# Substitutions in an antibody Fv designed against an NTF2 family protein

The target was a nuclear transport factor 2 (NTF2) family protein from Paraburkholderia caledonica, possibly a single domain of it.

Target sequence: MTSAELVQRNRAALDRFLAAWATRDPDAVLDSVHQDFVYSASVGPEPGSTWRTREAIREGLKAMFAYDEGCETEISDIQIHEEVGFQTWVYRFKHEDGSHHTSYGCDLLRFKDGKLIEKNAFRKVLTPPLSDTETTGSESSSIEV

The site was a largely helical surface spanning target residues Thr23 to Asp31 and Arg54 to Asp68, together with neighbouring loop and strand residues. It was rich in charge, with acidic Asp25, Asp27, Glu55, Glu59 and Glu69 lying alongside basic Arg58 and Lys62.

Starting antibody Fv: VH: EVQLEQSGAELMKPGASVKISCKATGYTSNSPEMEWIKQRPGHSLEWIGEINLRTGRTYYNEKVKGKVTFTADASSNTAYMQLSSLTSEDSAVYYCARLGRNNIYWGQGTTLTVSS VL: DIELTQSPATLSVTPGDSVSLSCRASQSVEGFLHWYQQKSHESPRLLIKYATQRASGIPSRFSGSGSGTDFTLSINSVETEDFGVYFCQQLATYSSTFGGGTKLDIK

Structure prediction before any mutation:
């Protein structure tokens, strides 16, 4: 299989995965991926949550869909080179109180047998404006790059 | 936030069937799964199963096969649990629960009493 | 099914004491464990999700720790409103299970 044929096949696999993800149905997502799929979430305790079994991934997807409830999603900068890929995303939240929040992130992707086998997601941490409060005495914002 | 409102208490005879409802209101578009939990007096909580309100897909605890049937009405955002062939062992409080962003929301509970 | 064993079954304390409640799984549940408080005639209240994460509105005196098979719910400086039964729940498998509970009595 040529490199161009691999990219085309794996772009189709990514498109199927993204369509399943848009339904917010964990079972549809699991049906769209490789049987050995590994999901590393963009949030969680240090160094981030990684789920390696279909049962754990299903529960993790439920948790992440709840965490990102109410967002509008934009996927861009899709790059696929043979069996690896990359994409960026922007999640825009409009909360019930009228406030807005935007999260930025990216995914490292791997493919096998024409299916997505790994999603390793990273969410950009944005530090709040500097504040001189009790929290500055013991803790600042979480991780910065 | 999600609110879960369950149908009222039921007094039933052995051998009958009963259907308990759980209506979800509020913002629920990303978490379509509804969990069902049983609690007998003096006992711990027991997971009964789950239904996806959008697709109707179900998962049942093996211990309740043949006893319980889940259904859903996606247009009203309501889940139903039917219990058949009731016995005194089915006397319990039944809860529905749903995962949200920062919490798990529980219905108020439906008390089922099976008495001859 | 994964069995969750909670200990102690009952714990009597004086307000201001610090306590630890144990939940032990028969096999690894990784971090898929929740802690609940249930008061008489009420629905369970989520305290800790995924072993370590405090749920919305839960006071900072509650904390969770552990992973795999051994989990702890800690209450620092118990208050009178903390009486009730505490349950753990695992979600590592399709068939979720709960522990038997720990009853916290205030002297």
């Amino acid at each position: 299989m040529t490199s161009a044929e691999l990219v085309q096949r794996n772009r189709a696999a990514l498109d199927r995965f993204l369509a399943a993800w848009a339904t917010r149905d964990p079972d549809a997502v699991l049906d769209s991926v490789h049987q050995d799929f590994v999901y590393s979430a963009s949030v969680g305790p240090e160094p981030g949550s990684t789920w390696r079994t279909r049962e754990a991934i299903r529960e993790g997807l439920k948790a992440m869909f709840a965490y990102d409830e109410g967002c509008e999603t934009e996927i861009s900068d899709i790059q696929i080179h043979e069996e690896v890929g990359f994409q960026t995303w922007v999640y825009r939240f409009k909360h019930e109180d009228g406030s807005h929040h935007t999260s930025y992130g990216c995914d490292l992707l791997r493919f096998k047998d024409g299916k997505l086998i790994e999603k390793n997601a990273f969410r950009k941490v944005l530090t709040p404006p500097l504040s001189d409060t009790e929290t500055t005495g013991s803790e600042s914002s979480s991780i910065e790059v | 936030e999600v609110q879960l409102e369950q149908s009222g208490a039921e007094l039933m005879k052995p051998g009958a069937s009963v259907k308990i409802s759980c209506k979800a209101t509020g913002y629920t578009s990303n978490s379509p799964e509804m969990e069902w939990i049983k609690q007998r007096p003096g006992h711990s909580l027991e997971w009964i199963g789950e239904i996806n309100l959008r697709t109707g897909r179900t998962y049942y605890n093996e211990k309740v096969k043949g006893k319980v049937t889940f259904t859903a009405d996606a247009s009203s955002n309501t889940a139903y649990m039917q219990l058949s062939s009731l016995t005194s062992e089915d006397s319990a409080v039944y809860y529905c629960a749903r995962l949200g962003r920062n919490n798990i929301y529980w219905g108020q509970g439906t008390t089922l009493t099976v008495s001859s | 099914d994964i069995e969750l064993t909670q200990s102690p079954a009952t714990l009597s304390v004086t307000p201001g004491d610090s306590v630890s409640l144990s939940c032990r799984a028969s096999q690894s549940v990784e971090g898929f464990l929740h802690w609940y408080q249930q008061k008489s005639h009420e629905s369970p209240r989520l305290l800790i999700k995924y072993a370590t994460q405090r749920a919305s509105g839960i006071p900072s005196r509650f904390s969770g720790s552990g992973s795999g098979t051994d989990f702890t719910l800690s209450i620092n400086s118990v208050e009178t409103e903390d009486f009730g039964v505490y349950f753990c729940q695992q979600l590592a498998t399709y068939s979720s299970t709960f522990g038997g509970g720990t009853k916290l009595d205030i002297k």

All structures and binding outcomes reported here were computed, not measured. Residues were numbered sequentially along each chain, without an antibody numbering scheme. Each variant was compared with the template, the best design up to that point.

## 1. Heavy-chain T55S

Under heavy-chain T55S, predicted affinity moved upward. Thr55, in CDR-H2, had only grazed target Asp25, and serine, one methyl group smaller, made no lasting contact. Elsewhere, heavy-chain Pro32 settled against target Asp25, and heavy-chain Glu33 gained a salt bridge to target Arg58, although it also approached the like charge of target Asp27. Heavy-chain Arg54 lost its hydrogen bond to the target Thr23 backbone, and heavy-chain Arg101 its packing on target Tyr67. The benefit may have been indirect, arising from a small adjustment of the loops. This variant became the template.

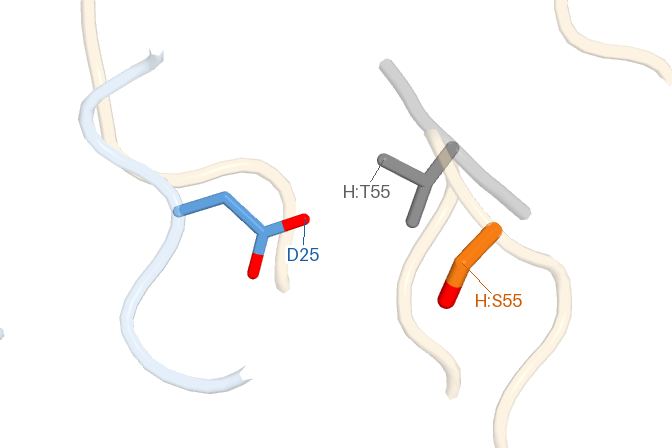
Heavy-chain T55S is shown near target Asp25, with the old side chain in gray, the new one in orange and target residues in blue. Dashes in these pictures mark polar contacts in a single prediction; the text counts only contacts that most of the models share.

## 2. Light-chain Y50K

Light-chain Y50K was predicted to render the binder far less potent than the template. Tyr50, in CDR-L2, had rested on target Ala63, and with lysine no reliable pose was obtained. A flexible, charged side chain was probably a poor substitute for a ring covering this small nonpolar patch, but without a pose the cause remained uncertain. Tyr50 was retained.

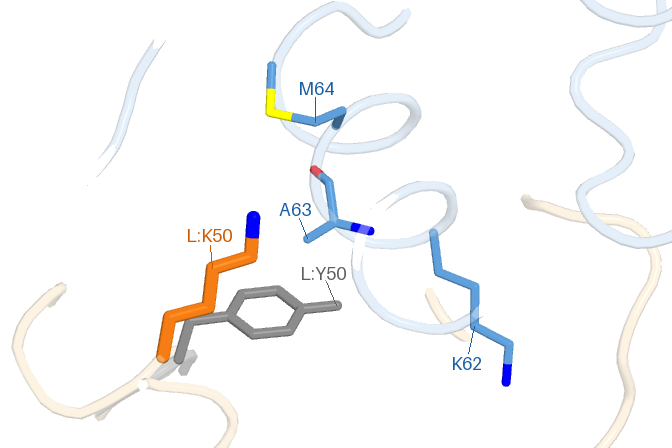
Light-chain Y50K is laid onto the earlier design's pose, beside target Lys62, Ala63 and Met64.

## 3. Light-chain A92F

With light-chain A92F, the modelled hold on the target loosened sharply. Ala92, in CDR-L3, had lightly touched target Glu55 and Ala56, whereas phenylalanine packed against Ala56. Heavy-chain Arg54 gave up its salt bridge to target Asp25 and its packing on Asp25 and Thr23, while regaining the hydrogen bond to the Thr23 backbone. Heavy-chain Glu1 and Arg101 also recovered contacts with target Glu96 and Tyr67, respectively. The ring may have been too bulky to fit without shifting the binder, and the substitution was discarded.

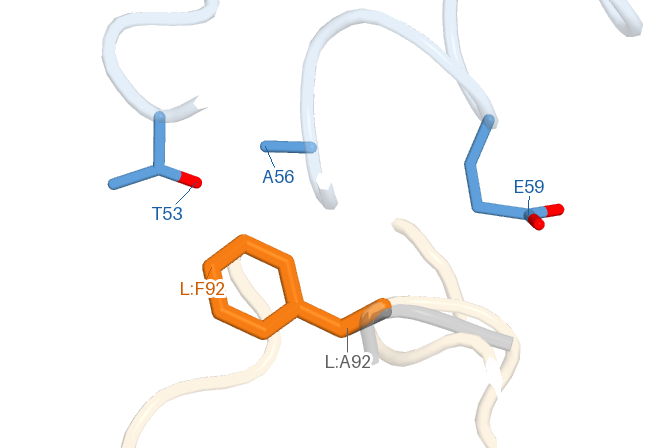
Light-chain A92F is shown with target Thr53, Ala56 and Glu59.

## 4. Light-chain T93G

Carrying light-chain T93G, the binder was predicted to bind more readily. Thr93, in CDR-L3, had made only marginal contact with target Glu55, but glycine formed backbone hydrogen bonds with target Arg58, Glu59 and Lys62. Removing the branched side chain probably let the main chain approach the helix more closely. In the heavy chain, Glu33 moved away from the like charge of target Asp27, Asn52 lost a hydrogen bond to that residue, and Arg54 traded packing on target Thr23 for a hydrogen bond to its backbone. This variant became the template.

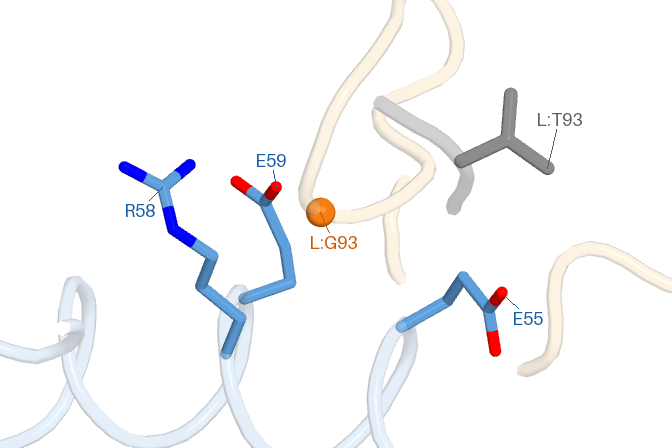
Light-chain T93G is shown with target Glu55, Arg58 and Glu59, with the old binder laid onto the new pose.

## 5. Heavy-chain P32N with light-chain L91S and A92S

Heavy-chain P32N and light-chain L91S and A92S, applied together, yielded a tighter predicted binder. In CDR-H1, Pro32 had brushed target Arg24, and asparagine kept no stable contact. In CDR-L3, Ser91 packed on target Glu59 as leucine had, and Ser92, like alanine, only skimmed target Glu55 and Glu59. Hydrogen bonds from heavy-chain Asn52 to target Asp25 and from the heavy-chain Arg101 backbone to target Glu69 were lost.

Small polar residues may have suited the acidic surface facing CDR-L3, but the contacts did not explain the gain, and no single substitution could be credited. All three entered the template.

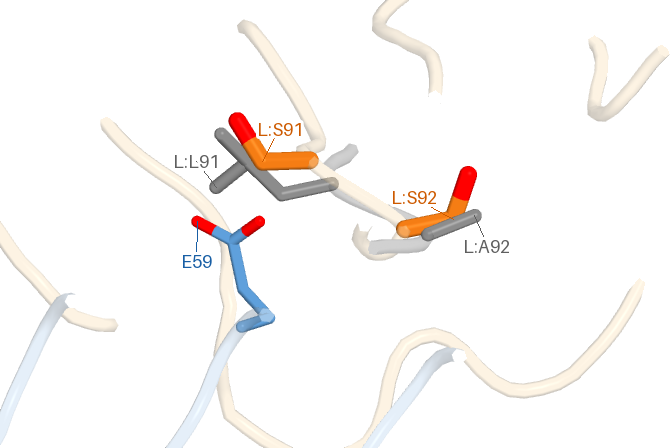
Light-chain L91S and A92S are shown with target Glu59.

## 6. Heavy-chain N102R

With heavy-chain N102R in place, binding was expected to stay about level with the template. Neither asparagine nor arginine at this CDR-H3 position held a persistent contact with the target, so the added charge apparently found no partner. Asn102 was kept.

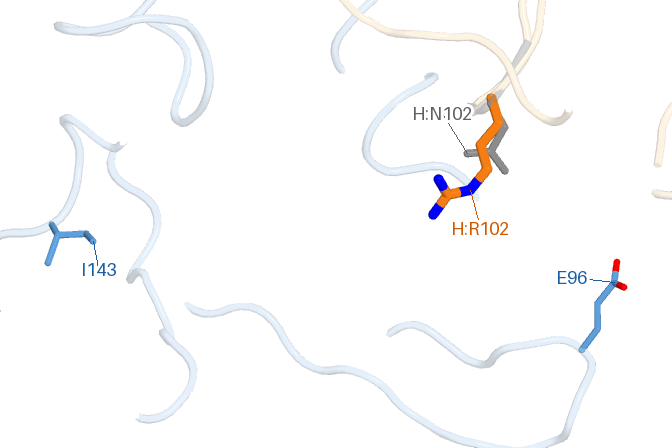
Heavy-chain N102R is shown with target Glu96 and Ile143.

## 7. Heavy-chain R101D

Under heavy-chain R101D, computed affinity moved downward. Arg101, in CDR-H3, had packed on target Tyr67 and hydrogen-bonded to its backbone. Aspartate did neither and only grazed target Ala66 and Glu69. It probably lacked both the reach and the hydrogen-bond donors of arginine, and it brought a negative charge toward an acidic stretch. Arg101 was retained.

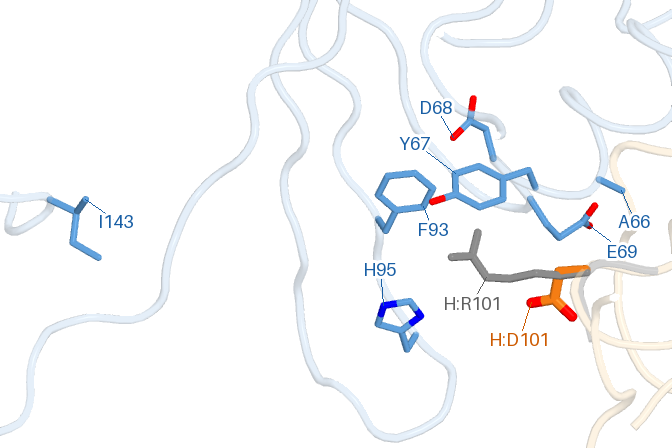
Heavy-chain R101D is shown with target residues including Ala66, Tyr67, Asp68 and Glu69.

## 8. Light-chain S92T

Light-chain S92T left the binder about as potent as the template in the prediction. Threonine, like serine, made only glancing contact with target Glu55 and Glu59. This position therefore appeared to have room for an extra methyl group, though not for the phenylalanine ring tried earlier. Ser92 was kept.

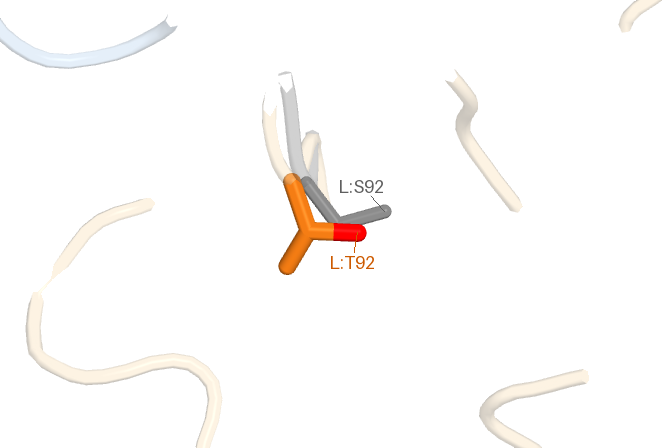
Light-chain S92T is shown with no target residue close enough to be drawn.

## 9. Heavy-chain N30Q

With heavy-chain N30Q, the predicted hold on the target was essentially unchanged. Asn30, in CDR-H1, had packed on target Arg24. The longer glutamine preserved that contact, reached target Gly70 and hydrogen-bonded to the target Cys71 backbone. These additions may only have offset the cost of ordering a more flexible side chain. The template was unchanged.

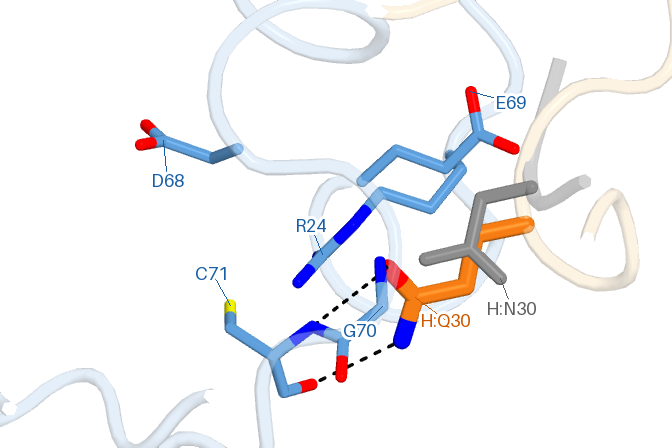
Heavy-chain N30Q is shown with target Arg24 and Asp68 to Cys71.

## 10. Heavy-chain N30W

Carrying heavy-chain N30W, the binder was expected to bind much as before. Tryptophan packed on target Glu69, replacing the contact of asparagine with target Arg24. Because asparagine, glutamine and tryptophan fared alike, this position probably lay at a permissive edge of the interface. Asn30 was kept.

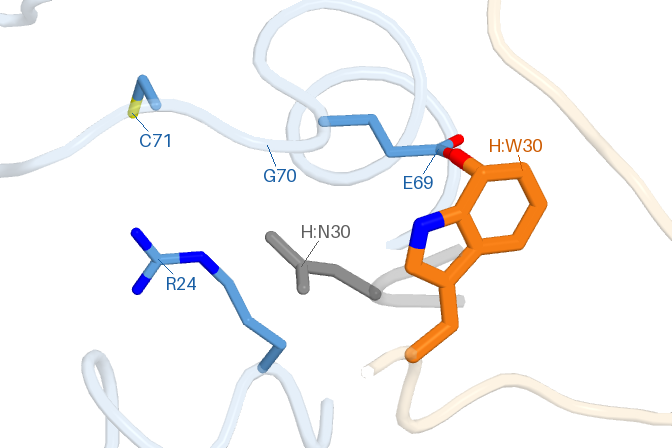
Heavy-chain N30W is shown with target Arg24, Glu69, Gly70 and Cys71.

## 11. Heavy-chain R57K

Heavy-chain R57K yielded a binder predicted to be roughly equivalent to the template. Arg57, in CDR-H2, had packed on target Asp27 and formed salt bridges with Asp27 and Asp31, whereas lysine only brushed Asp27. Those salt bridges may have contributed little, or a nearby positive charge may have sufficed. Arg57 stayed in the template.

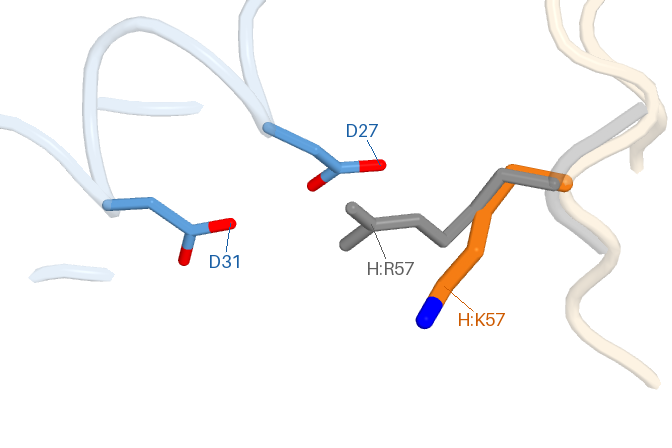
Heavy-chain R57K is shown with target Asp27 and Asp31.

## 12. Heavy-chain S31G

Once heavy-chain S31G was introduced, binding was expected to remain about level. Ser31, in CDR-H1, had lightly touched target Lys62, Phe65, Ala66 and Glu69, and glycine made no consistent contact. Those light contacts apparently mattered little. The substitution was not carried forward.

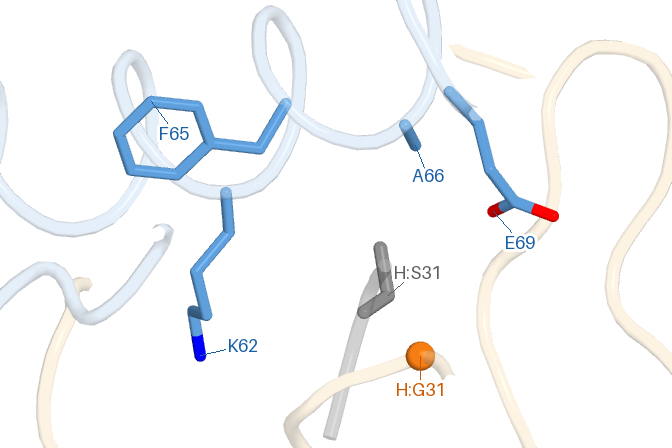
Heavy-chain S31G is shown with target Lys62, Phe65, Ala66 and Glu69.

## 13. Heavy-chain L99H

Under heavy-chain L99H, predicted affinity declined. Leu99, in CDR-H3, had packed on target Lys62 and Ala66, while histidine only grazed target Glu59. The salt bridge from heavy-chain Glu35 to target Lys62 also disappeared. New hydrogen bonds from the heavy-chain Arg101 backbone to target Glu69 and from light-chain Tyr50 to target Glu59 did not compensate. Leucine probably suited the alanine and the aliphatic stem of the lysine better than a polar ring did, and it was retained.

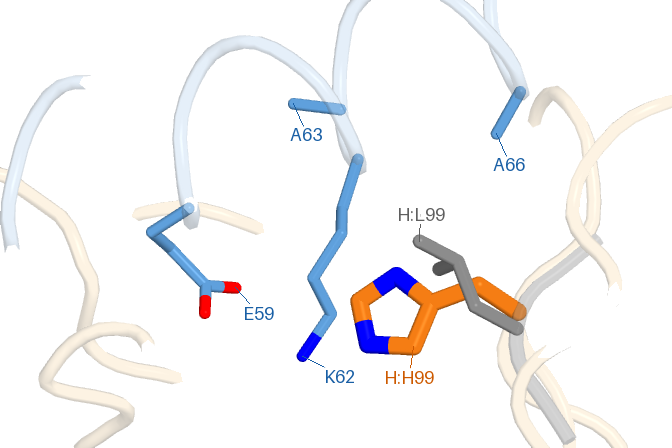
Heavy-chain L99H is shown with target Glu59, Lys62, Ala63 and Ala66.

## 14. Heavy-chain R57N with light-chain Y50F and G93D

Heavy-chain R57N with light-chain Y50F and G93D was predicted to render the binder far less potent. Asn57 replaced the packing and two salt bridges of arginine with a hydrogen bond to target Asp27. Phe50 still rested on target Ala63. Asp93 packed on target Glu55 but lacked the backbone hydrogen bonds of glycine to target Arg58 and Glu59. Heavy-chain Leu99 lost its packing on target Lys62, and light-chain Ser91 its packing on target Glu59.

An aspartate among target glutamates was a plausible cause, as was the loss of positive charge at heavy-chain position 57, but the effects could not be separated. None of the three was adopted.

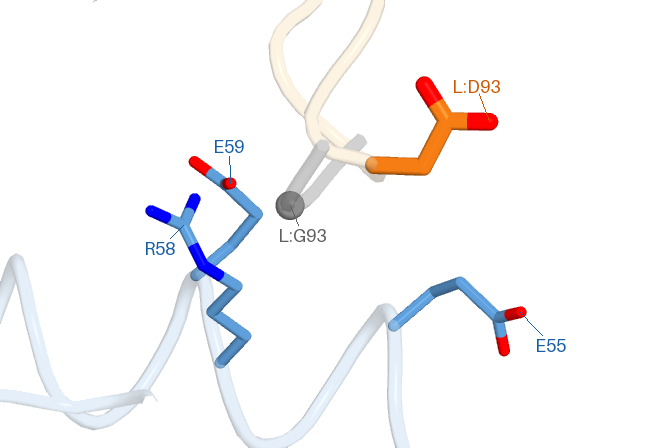
Light-chain G93D is shown with target Glu55, Arg58 and Glu59.

## Final design

Variant 5 was the best overall, carrying heavy-chain T55S and P32N and light-chain L91S, A92S and T93G. It was predicted to bind far better than the starting design, and its interface was modelled with confidence.

Final sequence: VH: EVQLEQSGAELMKPGASVKISCKATGYTSNSNEMEWIKQRPGHSLEWIGEINLRSGRTYYNEKVKGKVTFTADASSNTAYMQLSSLTSEDSAVYYCARLGRNNIYWGQGTTLTVSS VL: DIELTQSPATLSVTPGDSVSLSCRASQSVEGFLHWYQQKSHESPRLLIKYATQRASGIPSRFSGSGSGTDFTLSINSVETEDFGVYFCQQSSGYSSTFGGGTKLDIK

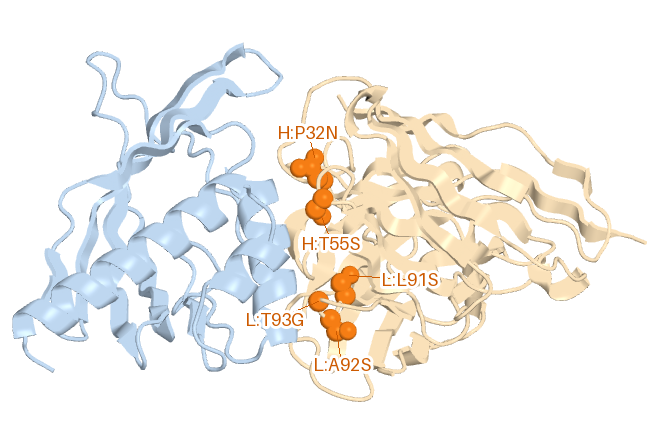
The whole final complex is shown with the target in pale blue, the binder in pale orange and the side chains that differ from the start as orange spheres.

## What the predictions favored

The modelled interface centred on the target helix bearing Arg58, Glu59 and Lys62. Acidic heavy-chain Glu35 and Glu50 paired with its basic residues, and light-chain Phe32 and Tyr94 packed along it, although none of these was varied. Heavy-chain Tyr59, also unvaried, and Arg57 engaged target Asp27, with lysine an acceptable alternative at position 57.

The predictions favored aliphatic leucine at heavy-chain 99 against target Lys62 and Ala66, long, basic arginine at heavy-chain 101 against target Tyr67, and an aromatic tyrosine at light-chain 50 over target Ala63. In CDR-L3 they favored small residues at light-chain 91 to 93, most clearly glycine at 93, whose backbone bonded to the helix. Serine was preferred to threonine at heavy-chain 55, while heavy-chain positions 30, 31 and 102 tolerated the substitutions tried.

The predictions disfavored lysine at light-chain 50, a bulky ring at light-chain 92, histidine at heavy-chain 99 and aspartate at heavy-chain 101. Aspartate at light-chain 93 was also suspect, although it was tested only in combination.